A binder for this site has to cover exposed nonpolar side chains, among them phenylalanine, methionine and leucine, while accommodating the acidic and basic groups around them. Burying the first kind is generally favorable, whereas taking water from a charge is costly unless a partner replaces it. The target is a PTS EIIA type-2 domain-containing protein from Enterococcaceae.

Target sequence: MDDFEFLPDLIYSNLLVADQKEAINLLAELLEENGLVGGDYKKDVLSREEVFPTGIVVKSGAIAIPHARSSKVFGNGVAVGILEKPVSFHSMEDCNAEIDVEIIMLLAISESDKQLKMLQTIMKMLSKEEFILLLKEKESKEEIAQLLNSFL

The starting design is a three-helix minibinder of 68 residues: NKPTEEEVDRAYLEIGRESLRYLREKGIEFGVARQLERALRDGDADAAAIFIAIIGMQLAEYYKRANQ

The predicted pose of the binder on its target:
């Protein structure tokens, strides 16, 4: 039985931030408020992003999947931000290239087999040509969660 | 019966090496392959797992277009 789900309480349906650090801080705060991470998880994620950037360009736009293996992860969850204004991340494919991402999925996954399943789920979402457009068309975090969960 | 985290990490590193060999043998050039090489050099299984997943997506698209 698959016990993972995307939760509306971990979703910002319209997030306005100035930069990557603010975006990661706010998404990590959602995870912390739900008991999934400790307060310094955001620092581990920021450090990890610097070493292995997570920006991904697909046909309909770009997303980022920041994460870190950290002792500060207490449970499994994904915080999702639909950005009102794109935020610069470096490209996973070319770490010297900057890309403007429209969606950030901040991962907090403590179990390696669940990390694999989440990566497979995200790749499945990205393989759908209109995924980013469909996600941005949703009016509420409940509708966003419903769309994301349909890929599980 | 679940594998340990160490066993999963080693599997990702091995799959990453096989993925690079496959791309070389087929003459397929993806930019993410260089990042996978870096992850393998560093022994960073978490990074390798992500790059393997990206390569899989790119291969699926590559073969889809080759069949059209």
């Amino acid at each position: 039985m698959d016990d993972f789900e995307f939760l509306p309480d971990l979703i910002y349906s319209n997030l306005l931030v100035a930069d990557q650090k603010e975006a990661i801080n706010l998404l990590a705060e959602l995870l912390e408020e739900n008991g999934l991470v400790g307060g310094d998880y955001k620092k581990d994620v920021l450090s990890r992003e610097e070493v292995f950037p997570t920006g991904i360009v697909v046909k309909s736009g770009a997303i980022a999947i920041p994460h870190a293996r950290s002792s500060k992860v207490f449970g499994n969850g994904v915080a999702v931000g639909i950005l009102e204004k794109p935020v610069s991340f470096h490209s996973m494919e070319d770490c010297n290239a900057e890309i403007d991402v429209e969606i950030i999925m901040l991962l907090a996954i403590s179990e390696s087999d669940k990390q694999l399943k989440m990566l497979q789920t995200i790749m499945k979402m990205l393989s759908k040509e209109e995924f980013i457009l469909l996600l941005k068309e949703k009016e509420s975090k409940e509708e966003i969660a419903q769309l994301l969960n349909s890929f599980l | 019966n679940k594998p340990t985290e160490e066993e999963v990490d080693r599997a990702y590193l091995e799959i990453g090496r096989e993925s690079l060999r496959y791309l070389r043998e087929k003459g397929i050039e993806f930019g993410v392959a260089r990042q996978l090489e870096r992850a393998l050099r560093d022994g960073d299984a978490d990074a390798a797992a992500i790059f393997i997943a990206i390569i899989g997506m790119q291969l699926a698209e590559y073969y889809k277009r080759a069949n059209q």

All structures and outcomes here are computed, so they are plausible estimates rather than measurements. Each variant is made from the template, meaning the best design so far, and is compared with it. Edited residues always belong to the binder.

## Variant 1: Asp46

Changing Asp46 to Arg in helix 3 sends computed binding down. The aspartate forms a salt bridge with target Arg69, whereas the variant cannot be placed reliably on the target. Reversing the charge probably turns an attraction into a repulsion. The starting design remains the template.

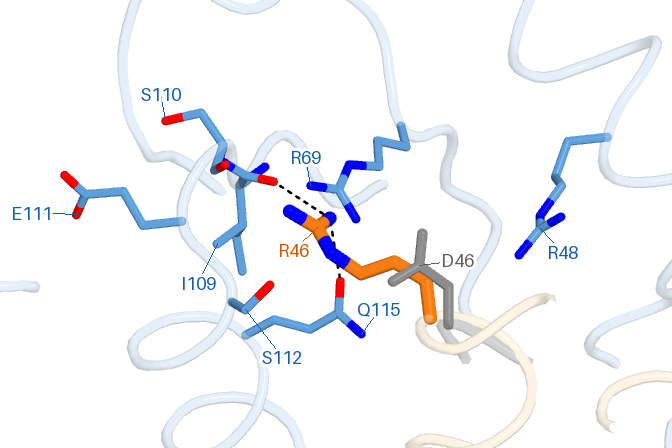
Asp46 to Arg, with the old side chain gray, the new one orange, and target residues including Arg48, Arg69 and Gln115 blue. Dashes in these pictures mark polar contacts in a single prediction; the discussion ignores those that don't recur across predictions.

## Variant 2: Asp42 and Ile50

With Asp42 to Tyr and Ile50 to Phe, predicted affinity is higher. In helix 2, Asp42 only grazes target Phe52, while tyrosine rests against target Val51 and Phe52. In helix 3, Ile50 contacts target His67, Met92 and Leu119, while phenylalanine meets target Ile65 and Leu119. Either ring could bury more nonpolar surface, but this variant cannot apportion the credit. Both edits enter the template.

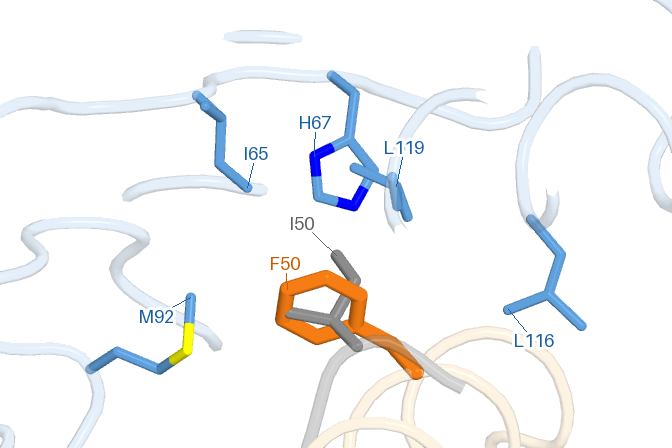
Ile50 to Phe among target Ile65, His67, Met92, Leu116 and Leu119.

## Variant 3: Gly31

Gly31 to Arg, in helix 2, is superior by the score. Glycine has no side chain and hardly reaches target Glu93; arginine forms a salt bridge with it. That pairing is the likely benefit, although arginine also suits a helix better than glycine does. The edit is carried forward.

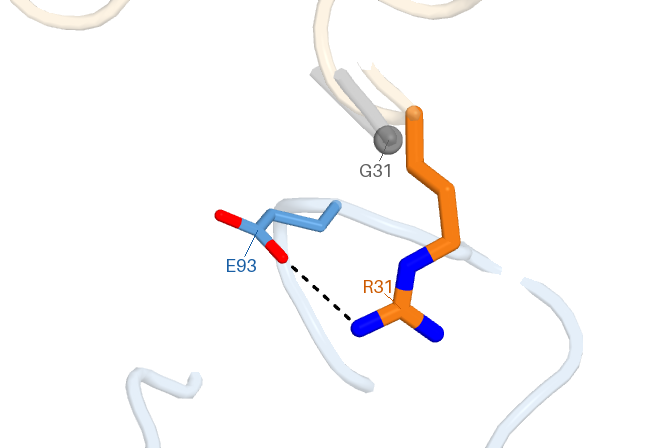
Gly31 to Arg beside target Glu93.

## Variant 4: Asp9

Asp9 to Glu, in helix 1, gives lower predicted affinity. Aspartate pairs with target Arg69, but glutamate finds no lasting partner. Since the charge is unchanged, the extra methylene presumably leaves the carboxylate poorly positioned or too mobile. Asp9 stays.

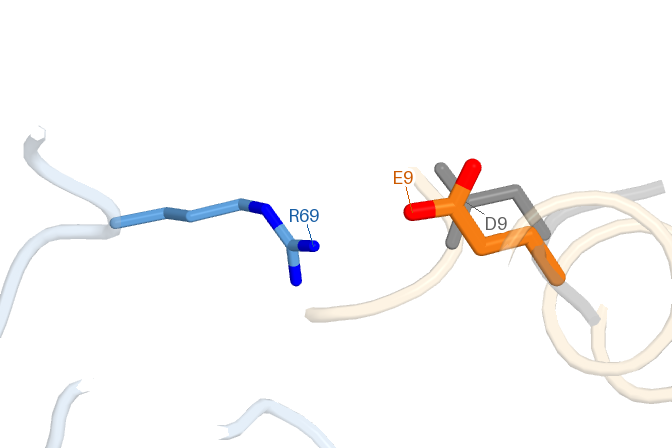
Asp9 to Glu beside target Arg69.

## Variant 5: Asp44

Computed binding goes down with Asp44 to Phe, in the loop before helix 3. Aspartate makes a salt bridge with target Arg48 and lies against target Phe52. The ring touches both but cannot pair with the charge, and binder Asp46 switches from target Arg69 to Arg48. Either the altered pairing or the ring's bulk could be responsible. The edit is dropped.

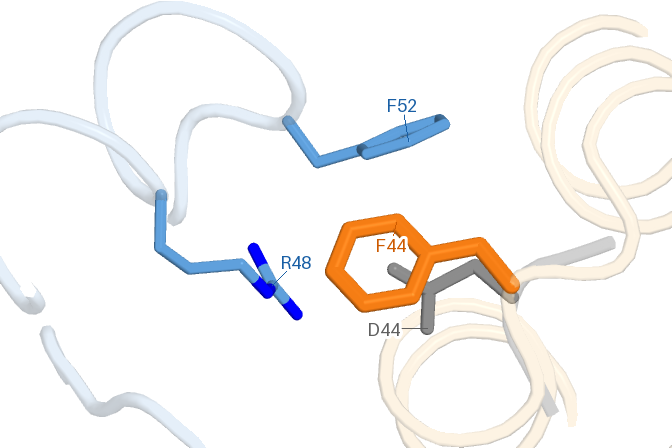
Asp44 to Phe with target Arg48 and Phe52.

## Variant 6: Ile54

Ile54 to Ala, in helix 3, makes predicted affinity much higher. Isoleucine contacts target Met92 and Met123, and alanine keeps only Met92. Elsewhere, binder Lys2 gains a salt bridge with target Glu111 and binder Val8 meets target Ser112 and Asp113, although binder Glu5 loses its bridge to target Arg69. A smaller side chain may let the whole binder settle into a better position, which would explain changes so far from the edit. This variant becomes the template.

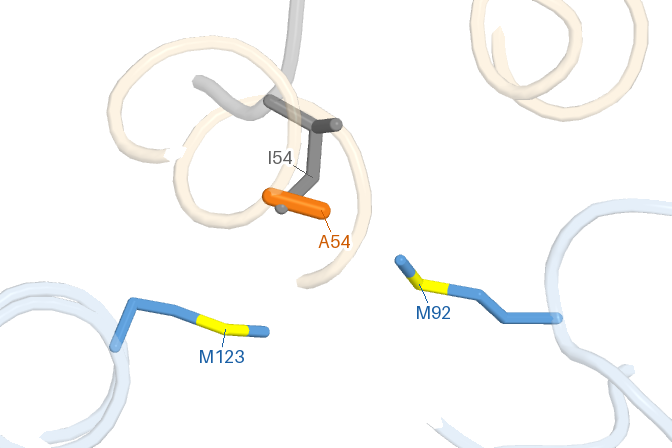
Ile54 to Ala with target Met92 and Met123.

## Variant 7: Val8 and Phe50

The combination of Val8 to Asn and Phe50 to Ile is inferior by the score. In helix 1, asparagine retains valine's contact with target Asp113 but not Ser112. In this template Phe50 reaches target Thr54, Ile56, Ile65, His67, Met92, Leu119 and Met123, of which isoleucine keeps Ile65, Leu119 and Met123. Both edits thin the packing, so either could contribute. Neither is kept.

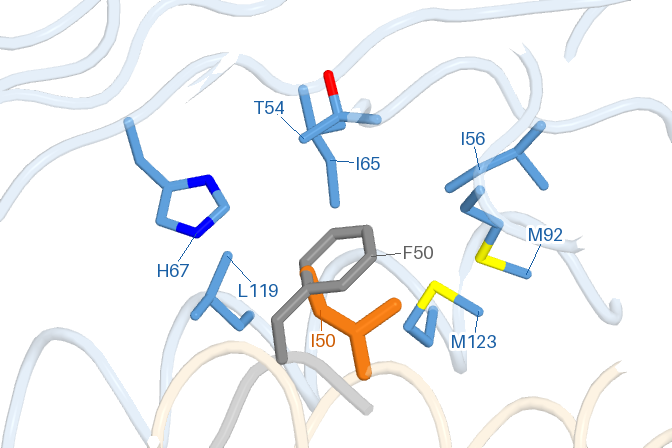
Phe50 to Ile among target Thr54, Ile56, Ile65, His67, Met92, Leu119 and Met123.

## Variant 8: Arg38

Arg38 to Met, in helix 2, leaves computed binding about level. Arginine hydrogen-bonds to the backbone of target Val51 and leans on target Phe52, while methionine holds no persistent contact. Those interactions may add little on balance, perhaps because water competes for the hydrogen bond. The template is unchanged.

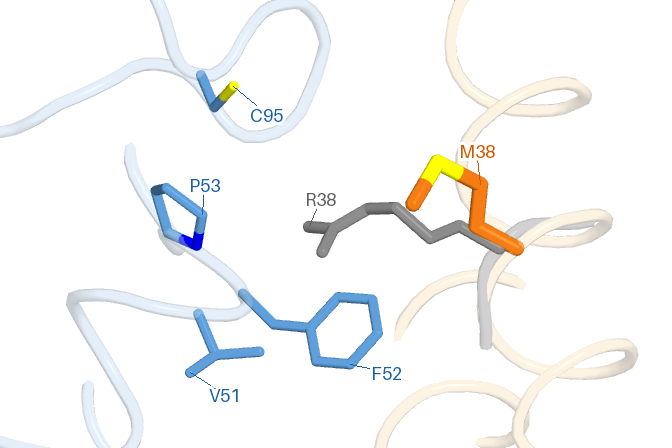
Arg38 to Met near target Val51, Phe52, Pro53 and Cys95.

## Variant 9: Arg31 and Asp44

Predicted affinity is far lower with Arg31 to Tyr and Asp44 to Trp. In the template, Arg31 pairs with target Glu93 and Asp94, and Asp44 with target Arg48. The variant yields no trustworthy bound structure. Putting bulky neutral rings at both charged sites may be too disruptive, but the individual effects are unresolved. Both edits are discarded.

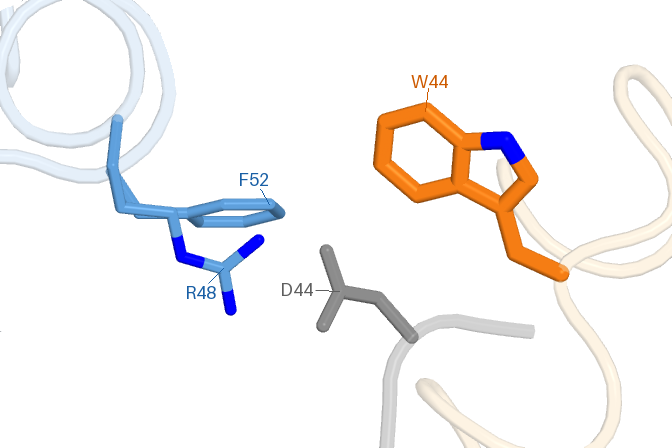
Asp44 to Trp, laid onto the template's pose, with target Arg48 and Phe52.

## Variant 10: Gln35

With Gln35 to Leu in helix 2, computed binding goes down sharply. Glutamine only brushes target Phe52, Met92, Glu93 and Cys95, yet the leucine variant has no dependable placement. Such light contacts do not explain so large a loss. Gln35 is retained.

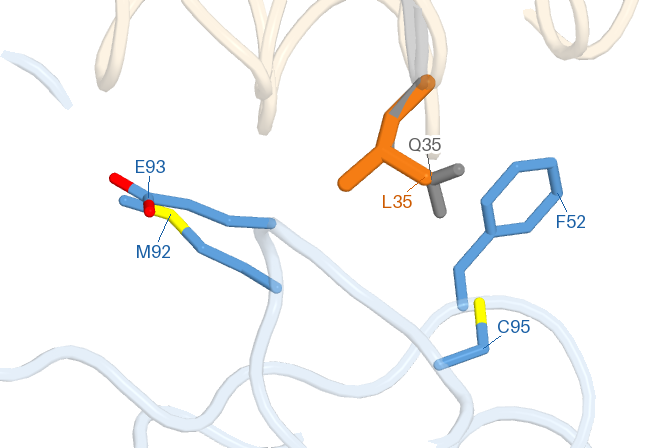
Gln35 to Leu, laid onto the template's pose, near target Phe52, Met92, Glu93 and Cys95.

## Variant 11: Pro3

Pro3 to Leu is roughly equivalent by the score. Proline, in the binder's N-terminal loop, touches target Asp113, whereas leucine does not settle against the target. This peripheral contact appears dispensable, and the template stands.

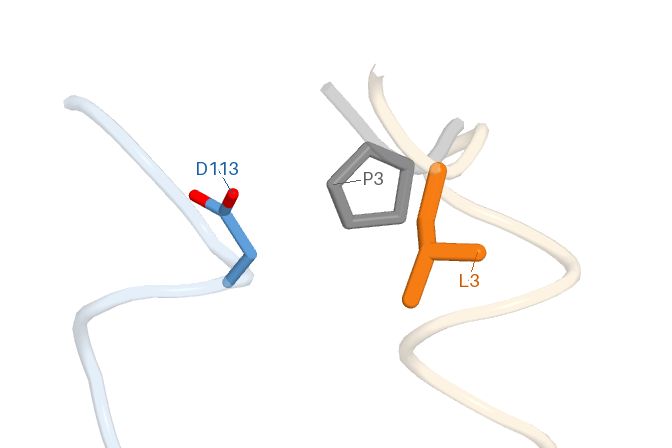
Pro3 to Leu beside target Asp113.

## Variant 12: Phe50

On its own, Phe50 to Ile lowers predicted affinity. Isoleucine still meets target Ile65, Met92, Leu119 and Met123, but loses the ring's contacts with target Thr54, Ile56 and His67. Binder Lys2 also loses its bridge to target Glu111. This single edit isolates position 50 and suggests that the longer, flat side chain fills the pocket better than a branched one. Phe50 stays.

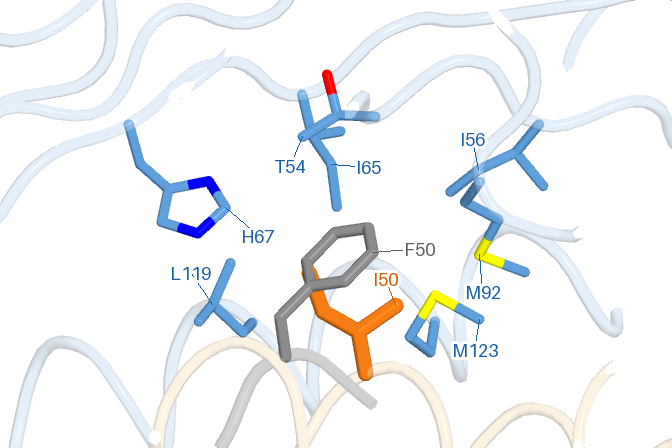
Phe50 to Ile with target residues including Thr54, Ile56, His67 and Met92.

## Variant 13: Ile52

Computed binding hardly moves with Ile52 to Ser in helix 3. Isoleucine lies against target Leu116, while the small, polar serine makes no stable contact. Binder Glu5 regains its bridge to target Arg69, so the lost packing may be either minor or offset. The edit is not adopted.

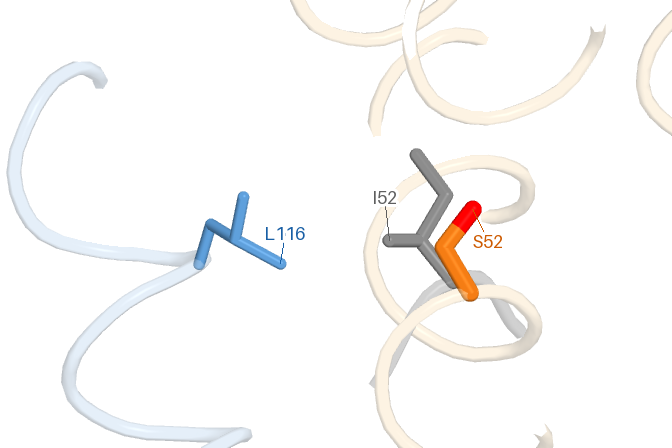
Ile52 to Ser beside target Leu116.

## Variant 14: Asp44

Asp44 to Leu leaves predicted affinity about the same. Leucine keeps the contact with target Phe52 and gives up the salt bridge to target Arg48. Binder Asp46 again switches from target Arg69 to Arg48. Because that rearrangement is tolerated here, the loss with phenylalanine in variant 5 more likely reflects the ring's size or shape. The template keeps Asp44.

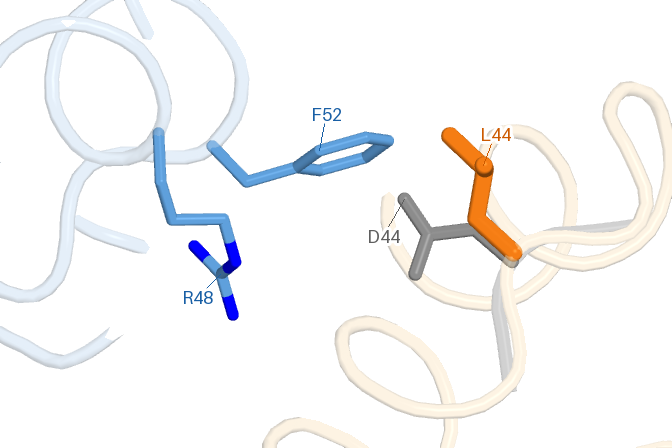
Asp44 to Leu with target Arg48 and Phe52.

## Variant 15: Asp44

By the score, Asp44 to Glu is about even with the template. Glutamate stays against target Phe52 but, despite its charge, does not preserve the bridge to target Arg48. This is further evidence that the bridge is optional. The edit is set aside.

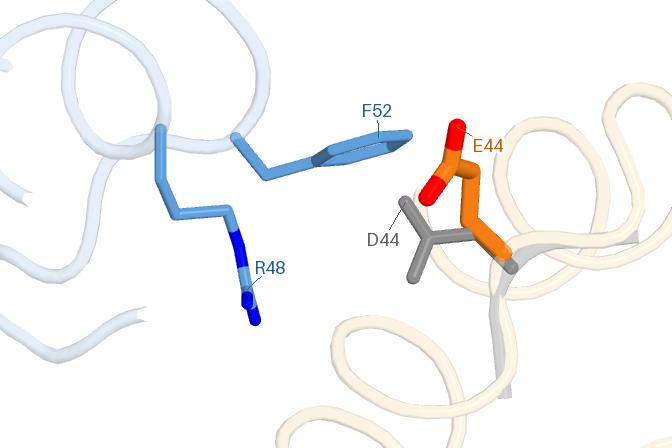
Asp44 to Glu with target Arg48 and Phe52.

## Variant 16: Gln35 and Asp44

Together, Gln35 to Arg and Asp44 to Trp are far inferior by the score. They replace a glutamine near target Met92 and Glu93 and the acid paired with target Arg48, and no reliable complex emerges. Earlier losses with Leu35 and Phe44 make both edits suspect, but neither is isolated here. The template is unchanged.

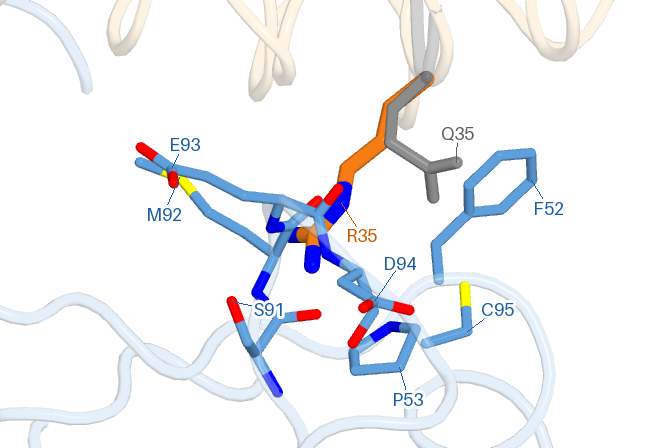
Gln35 to Arg, laid onto the template's pose, near target residues including Phe52, Met92, Glu93 and Asp94.

## Variant 17: Asp46 and Ala53

Asp46 to Trp with Ala53 to Gln, both in helix 3, brings computed binding down. Tryptophan still touches target Arg69 and Gln115, and adds target Ser110 and a hydrogen bond to target Ser112, but forfeits the Arg69 salt bridge. Glutamine keeps alanine's contact with target Met123 while exchanging target Leu119 and Gln120 for Leu116. The cost could come from the missing charge, from a larger polar group on a nonpolar patch, or both. Neither edit is kept.

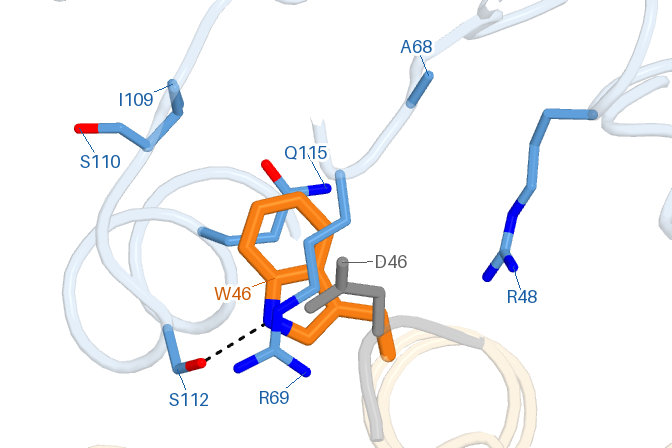
Asp46 to Trp among target residues including Arg69, Ser110, Ser112 and Gln115.

## The best design and the target's preferences

Variant 6 is the best overall, with much higher predicted affinity than the start. It carries Gly31 to Arg, Asp42 to Tyr, Ile50 to Phe and Ile54 to Ala.

Final sequence: NKPTEEEVDRAYLEIGRESLRYLREKGIEFRVARQLERALRYGDADAAAFFIAAIGMQLAEYYKRANQ

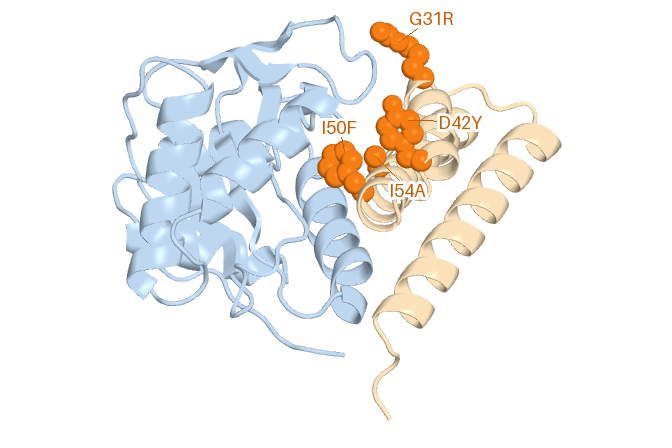
The final complex, with the target pale blue, the binder pale orange, and side chains that differ from the start as orange spheres.

The predictions favor a nonpolar face on binder helix 3 with carefully placed bulk: an aromatic ring at position 50, in the pocket around target Ile65, His67 and Leu119, and a small residue at 54 against target Met92. Binder Tyr42 and Phe51 cover target Phe52, and binder Tyr12 hydrogen-bonds to the backbone around target Ser112, though none of these is tested alone.

Around that core, the predictions favor arginine at binder position 31, facing target Glu93 and Asp94, aspartates at 9 and 46, facing target Arg69, and glutamine at 35. Binder positions 3, 38 and 52 tolerate the substitutions tried, and 44 accepts leucine or glutamate. The changes to avoid, as computed, are an aromatic ring at 44, leucine at 35, a longer acid at 9, a positive charge at 46, and isoleucine at either 50 or 54.